User: The target is bacterial ribosome-binding factor A.

Target sequence: MPYDYSRTDRIGEQIKRELSMLIRNEIKDPRVSMVSILDVEITKDLSKAKVYFDALNQEEHEACEKGLNNAAGFLRRELGHAIKLRNTPSLTFIYDDTEQKANDLSVLIDKAVSSDQKSSDKKSSDKED

Starting binder: DRRRRRRRLRRAAKEYYRRFRYFKRFYEENRPYLSKRMAEMVLYFMRELRRRARRILEELEAM

Predicted complex (target, then binder):
């Protein structure tokens, strides 16, 4: 079923939408508020939520992560007003470097193939590990 | 063999993220032509592909 989402997935998507609005509207520092919420992973008991984000200015991502986590208590309280959950999950903001790491893996794979010469290339291309 | 497992994990993470990027572009370019049901299914696949890539990258860092 295309809509076979878990309850935590549905709540995570709701939190993603609400946090995106709250951060844009309530956080005054543009270095902290200029983010995209990419994913929200929430525990089954709804006690904790990992909020993965991307910063528009990658050079400031550490400051952005610190600022968002410093505001986490405020954002949790505002989220509690917007979403009617029995318990609002605690929020941890995590800079998502998945794209950069995936790109770095592509460079590493290319180097390994070159160093192994052409015979290794043929074996690797015939078999997906 | 730990070295072969690392190579396989690296290739898998790259492939999952590549597929994520493909579906993201497809969604962005075709959203007005997708039914609600199809759009939700594509978004679900995108989320799962990105999550799988992230989990593999986390495993590689712990090795």
């Amino acid at each position: 079923m295309p809509y076979d989402y878990s309850r935590t997935d549905r709540i995570g998507e709701q939190i993603k939408r609400e946090l995106s609005m709250l951060i844009r509207n309530e956080i005054k520092d543009p270095r902290v508020s200029m983010v995209s919420i990419l994913d929200v992973e929430i525990t089954k008991d709804l006690s904790k939520a990992k909020v993965y984000f991307d910063a528009l200015n990658q050079e400031e991502h550490e400051a952005c992560e610190k600022g968002l986590n410093n505001a986490a208590g405020f954002l949790r309280r505002e989220l509690g007003h917007a979403i009617k959950l029995r318990n609002t999950p605690s929020l941890t903001f995590i800079y998502d470097d998945t794209e950069q790491k995936a790109n770095d893996l592509s460079v590493l794979i290319d180097k390994a193939v070159s160093s192994d010469q052409k015979s290794s290339d043929k074996k690797s291309s015939d078999k997906e590990d | 063999d730990r070295r072969r497992r690392r190579r396989r994990l690296r290739r898998a993470a790259k492939e999952y993220y590549r597929r994520f990027r493909y579906f993201k572009r497809f969604y962005e370019e075709n959203r007005p032509y997708l039914s609600k049901r199809m759009a939700e299914m594509v978004l679900y696949f995108m989320r799962e592909l990105r999550r799988r890539a992230r989990r593999i990258l986390e495993e590689l860092e712990a090795m």

All structures and binding effects here are computed estimates, untested by experiment.

Is the binder mutation R7I harmful or helpful?

Model: Very helpful, the predictions suggest. R7, in helix 1, has no steady contact, whereas I7 packs on target A112. Nearby, binder R10 gains target L108, R11 gains I109, and K14 trades S106 and I109 for L105. A nonpolar side chain plausibly settles better against this greasy stretch of target helix. This becomes the template, the design that further mutations build on.

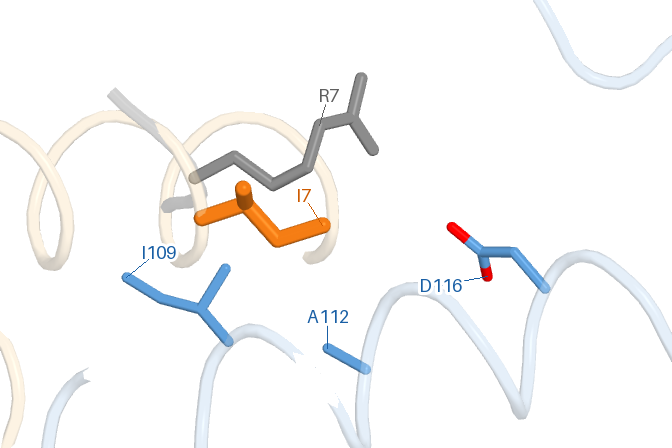
R7I near target I109, A112 and D116, with the old binder overlaid on the new pose, the old side chain gray, the new orange and target residues blue. Here and below, any dashes link polar atoms that lie close in one sampled model; the text goes by what most predictions agree on, which may be fewer bonds.

User: I'm deciding whether to order R11F with Y17F. Does it bind better or worse than the template?

Model: Worse; predicted binding drops. F11 touches target I109 as R11 does, and F17, also in helix 1, keeps the tyrosine's contacts with target T98, E99 and A102. The contacts don't explain the loss, and the template stays.

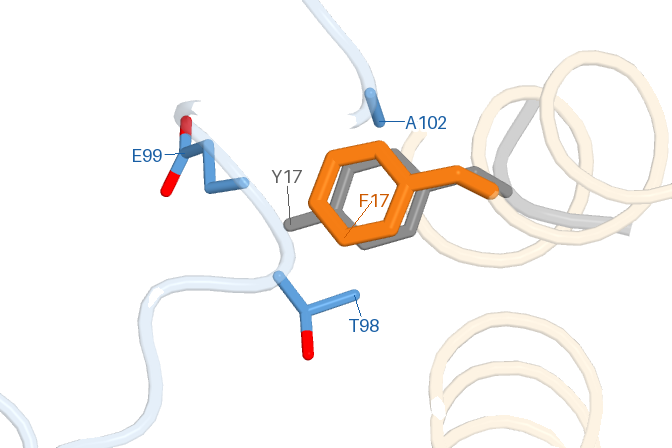
Y17F beside target T98, E99 and A102.

User: After R11D and Y17W, how well does it bind?

Model: Probably far less well. D11 loses target I109, W17 loses A102, and the pose shifts. Binder I7 and R10 leave the nonpolar patch, while R10 pairs with target D110, and F20 and K24 reach L38. Either the new negative charge or the larger ring could be responsible.

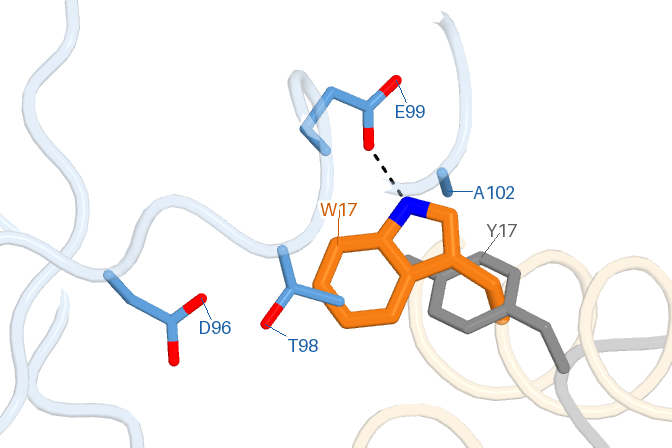
Y17W near target D96, T98, E99 and A102.

User: Is Y17F with A53M going to bind worse?

Model: No, better in the model. A53, in helix 2, has no steady contact, but the longer M53 reaches target T98. F17 moves from target T98 and E99 to N103 and S106, keeping A102. Binder F20 picks up E99 and K14 gains I109 and a salt bridge to D110, though I7 loses A112, R10 loses L108 and R11 loosens from I109. Neither mutation can be credited alone, and both join the template.

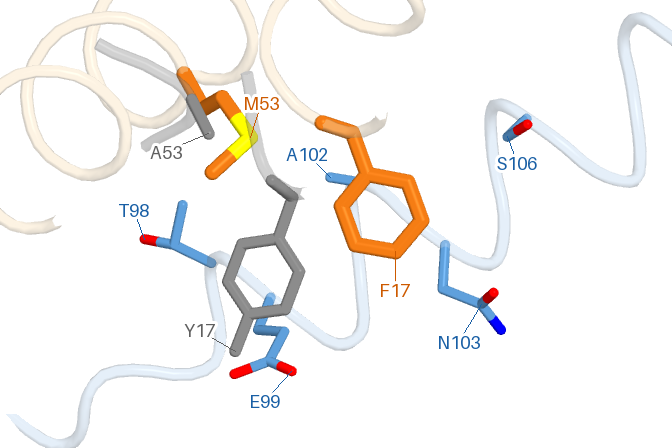
Y17F and A53M with target T98, E99, A102, N103 and S106.

User: Is A13V harmful or helpful?

Model: Helpful, going by the prediction. In helix 1, A13 only grazes target L105, while valine packs against both L105 and A102. Its extra methyl groups seem to fill a small hydrophobic gap. V13 is carried forward.

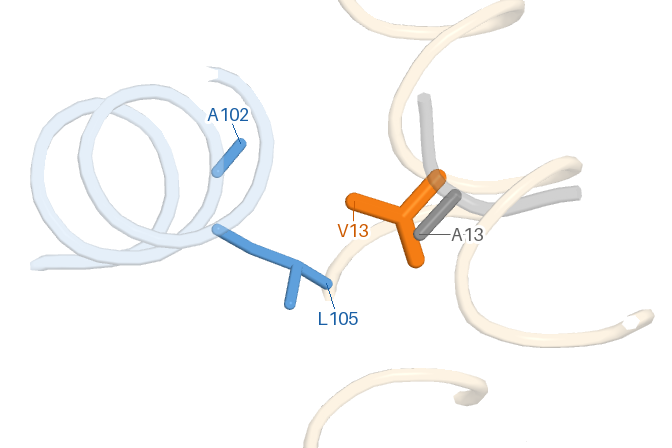
A13V facing target A102 and L105.

User: Would L57M bind better or worse than that template?

Model: Worse; modeled binding falls. This helix 2 position keeps target K101 but exchanges T98 for A102. Branched leucine may fit here more snugly than flexible methionine, so L57 stays.

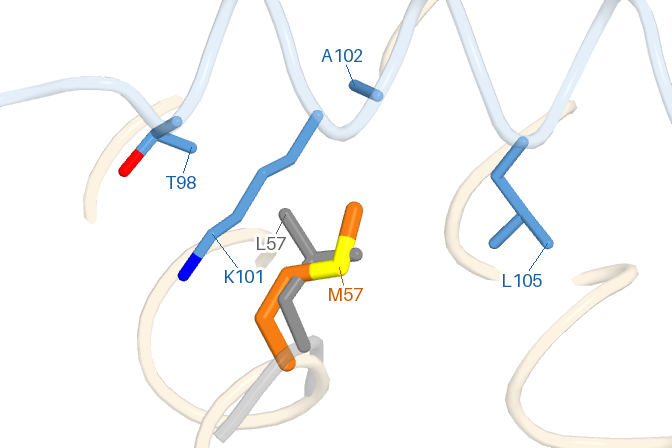
L57M among target T98, K101, A102 and L105.

User: How well does it bind after F17Y and E40Y?

Model: Probably about as well as before. Y17 keeps target A102 and N103 and adds a hydrogen bond to N103. In helix 2, where E40 has no steady partner, Y40 packs on and hydrogen-bonds to target Y5. Binder R51 loses its packing on target E41. The added contacts bring no net gain, so neither mutation is kept.

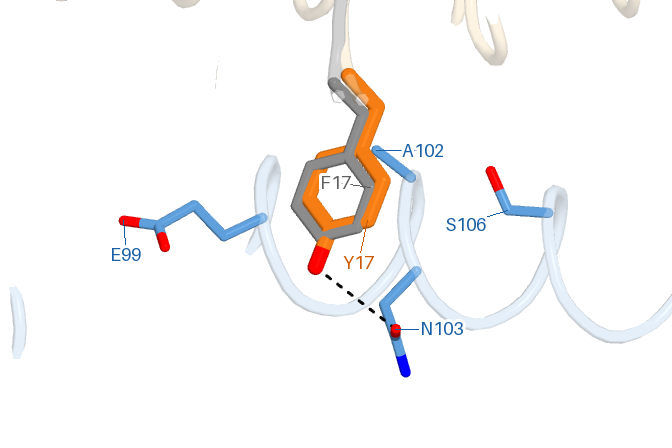
F17Y near target E99, A102, N103 and S106.

User: Will Y44W bind worse?

Model: No, about equally, as computed. Y44, in helix 2, lies against Y3 and Y5 in the target's N-terminal loop. Tryptophan keeps only Y5, and binder K14 gains target S106. The bigger ring seems tolerated without helping, and Y44 remains.

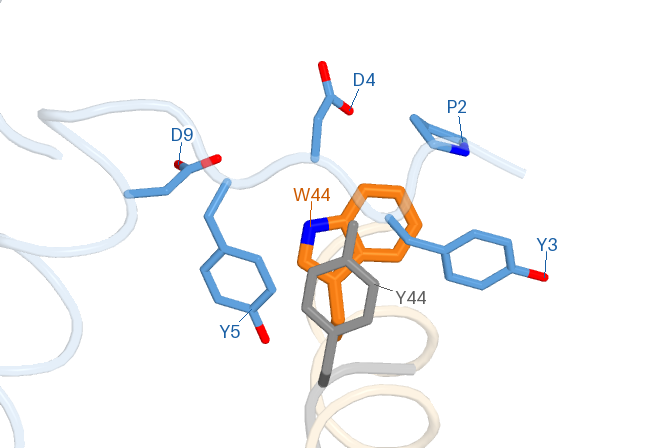
Y44W by target P2, Y3, D4, Y5 and D9.

User: Does R50F hurt or help?

Model: It is predicted to hurt badly. R50, in helix 2, forms a salt bridge with target D96 and rests on T98. The variant has no reliable pose, so its contacts can't be read, but phenylalanine has no charge to offer the aspartate.

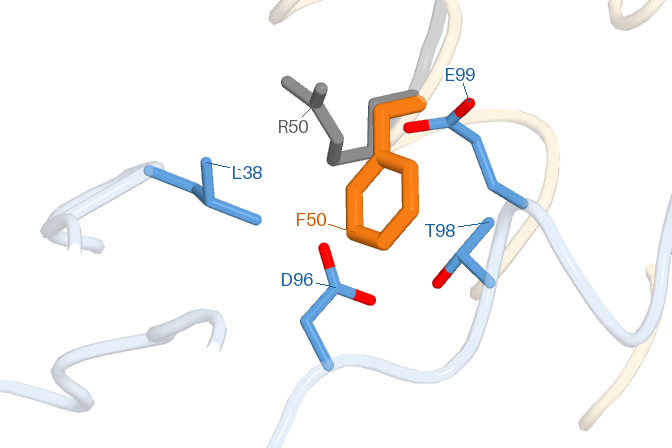
R50F overlaid on the earlier design's pose, near target L38, D96, T98 and E99.

User: I'm considering ordering R51V. Better or worse than the template?

Model: Much worse; expected binding drops sharply. From helix 2, R51 forms salt bridges with target D9, D39 and E41 and hydrogen-bonds to the V40 backbone. Valine merely brushes D39. Binder R47 picks up a salt bridge to D39, but that apparently can't replace a long, charged side chain within this acidic cluster.

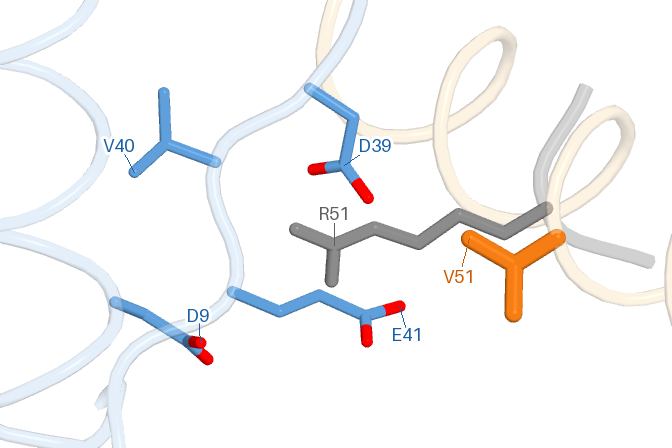
R51V opposite target D9, D39, V40 and E41.

User: After V13L and R54Q, how is binding?

Model: Probably far weaker, and no pose can be trusted. In the template, V13 fits against target A102 and L105, while R54, in helix 2, pairs with target D39, E41 and D96 and lies on Y52. Glutamine can't make those salt bridges, and leucine might crowd its site, but the effects can't be separated.

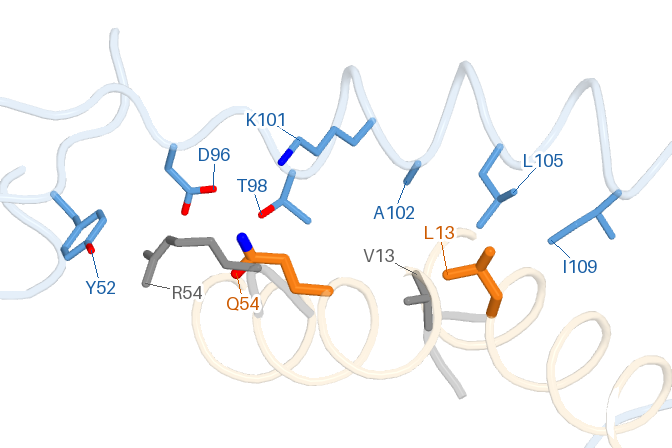
R54Q and V13L with target Y52, D96, T98, K101, A102, L105 and I109.

User: Is R11N going to weaken binding?

Model: No, it is predicted to be about equal. Arginine and asparagine both just skim target I109, so position 11 seems peripheral in this template, which stays unchanged.

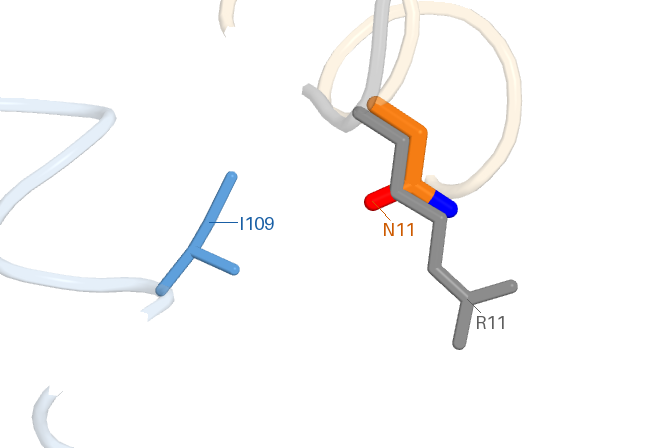
R11N near target I109.

User: Are F17V and M53F together harmful or helpful?

Model: Very harmful, the model indicates. V17 keeps target A102 but loses N103, while F53 spreads from T98 onto K101 and A102. Binder V13 slips from A102 toward I109, R10 loses L105, and K14 gains S106. Shrinking one side chain and enlarging the other may upset the fit around the target helix.

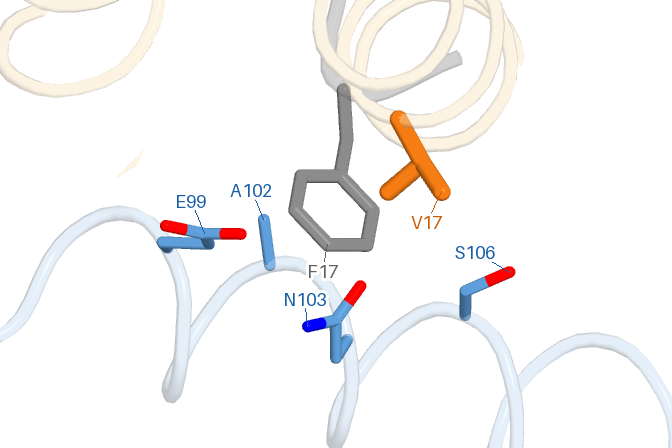
F17V near target E99, A102, N103 and S106.

User: Would an R50Q variant bind better or worse?

Model: Far worse, by prediction. Glutamine still touches target T98 and hydrogen-bonds to D96, but the salt bridge is gone. Binder R47 also loses its bridge to target D9 and R51 its packing on E41, while Y44 gains P2. Together with R50F, this suggests that position 50 needs the positive charge.

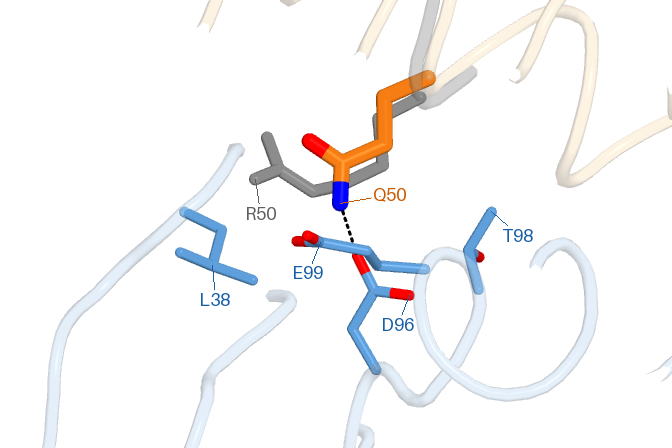
R50Q with target L38, D96, T98 and E99.

User: How well does it bind with M41I?

Model: Probably much as before. In helix 2, isoleucine leans on target Y3 just as methionine does, one nonpolar side chain standing in for another. The template keeps M41.

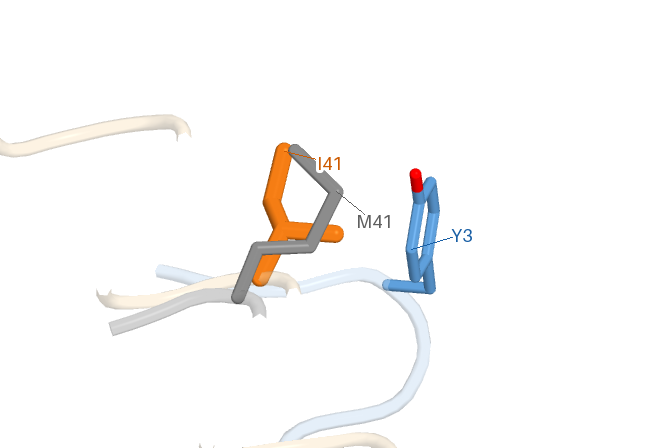
M41I beside target Y3.

User: Is M41Q going to bind worse?

Model: No, about the same in the model. Glutamine gives up target Y3, and binder R55 loses its salt bridge to target E41. Neither contact appears to matter much, and the template stands.

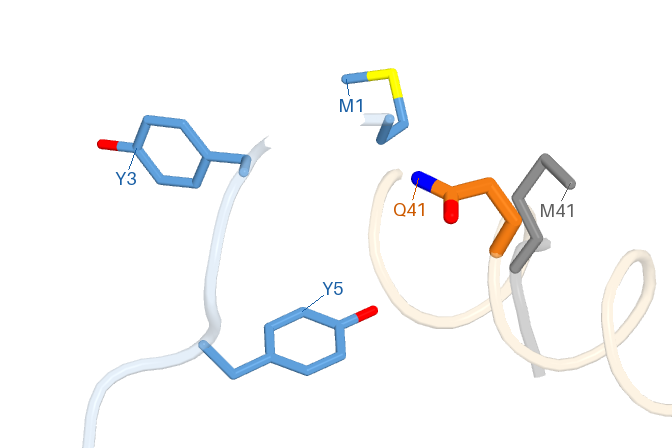
M41Q near target M1, Y3 and Y5.

User: Is M41I plus R51Y harmful or helpful?

Model: Harmful, according to the prediction. I41 has no steady contact here, and Y51 only packs on target E41, without the arginine's salt bridges or backbone hydrogen bond. Since M41I alone is neutral, losing R51 is the likely cause.

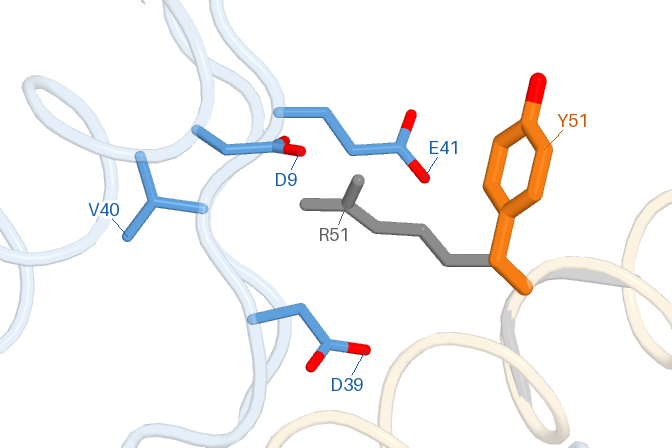
R51Y opposite target D9, D39, V40 and E41.

User: Should I expect better or worse binding if I order F20K with K24R?

Model: Much worse; computed binding drops steeply. K20 keeps the phenylalanine's contact with target E99 and adds a salt bridge, but R24 loses the lysine's bridge to that same residue. Further along helix 1, R10, V13 and K14 lose target L105, A102 and I109, respectively, while R6 gains A112 and D116 and R10 pairs with D110. The new charge pairs seem a poor trade for that packing.

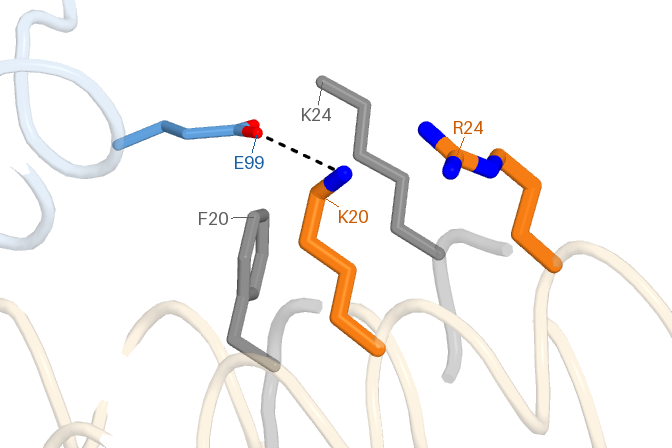
F20K and K24R around target E99.

User: After F17Y and Y44F, how well does it bind?

Model: Probably about as well as the template. Y17 again adds a hydrogen bond to target N103, F44 keeps target Y5 while swapping Y3 for P2, and binder R51 loses its packing on E41. Both sites appear to accept either ring, and neither mutation is adopted.

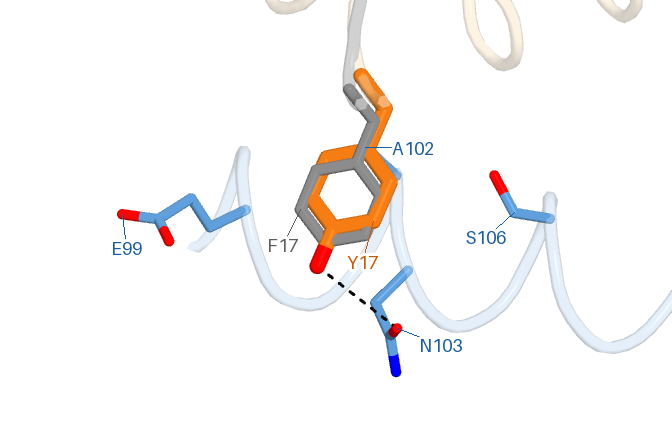
F17Y alongside target E99, A102, N103 and S106.

User: Which design comes out best?

Model: The template from step 5, carrying R7I, A13V, Y17F and A53M. It is predicted to bind far better than the starting binder, with a confidently modeled interface.

Final sequence: DRRRRRIRLRRAVKEYFRRFRYFKRFYEENRPYLSKRMAEMVLYFMRELRRRMRRILEELEAM

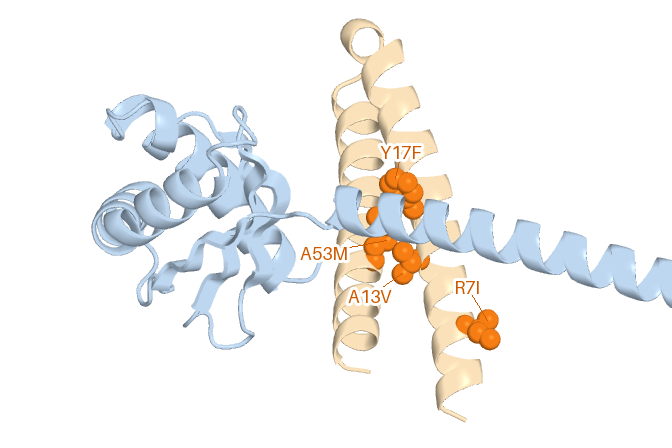
The final complex, with the target pale blue, the binder pale orange and side chains that differ from the start as orange spheres.

User: What does this target want from a binder?

Model: The predictions favor arginines on helix 2 facing the target's acidic surface: R50 at D96, and R51 at D9, D39 and E41. R54 joins that network, though it is only changed alongside another mutation.

Against the target helix around T98 to L105, they favor well-fitted nonpolar side chains: valine at binder position 13, phenylalanine or tyrosine at 17, leucine at 57 and probably methionine at 53. Isoleucine at 7 helps when introduced, although its direct contact doesn't persist. Binder position 41 is forgiving, 11 accepts asparagine, and 44 tolerates different aromatic rings.

The predictions argue against neutralizing the central arginines, or gaining salt bridges at the expense of helix 1 packing. Extra contacts alone don't ensure better predicted binding.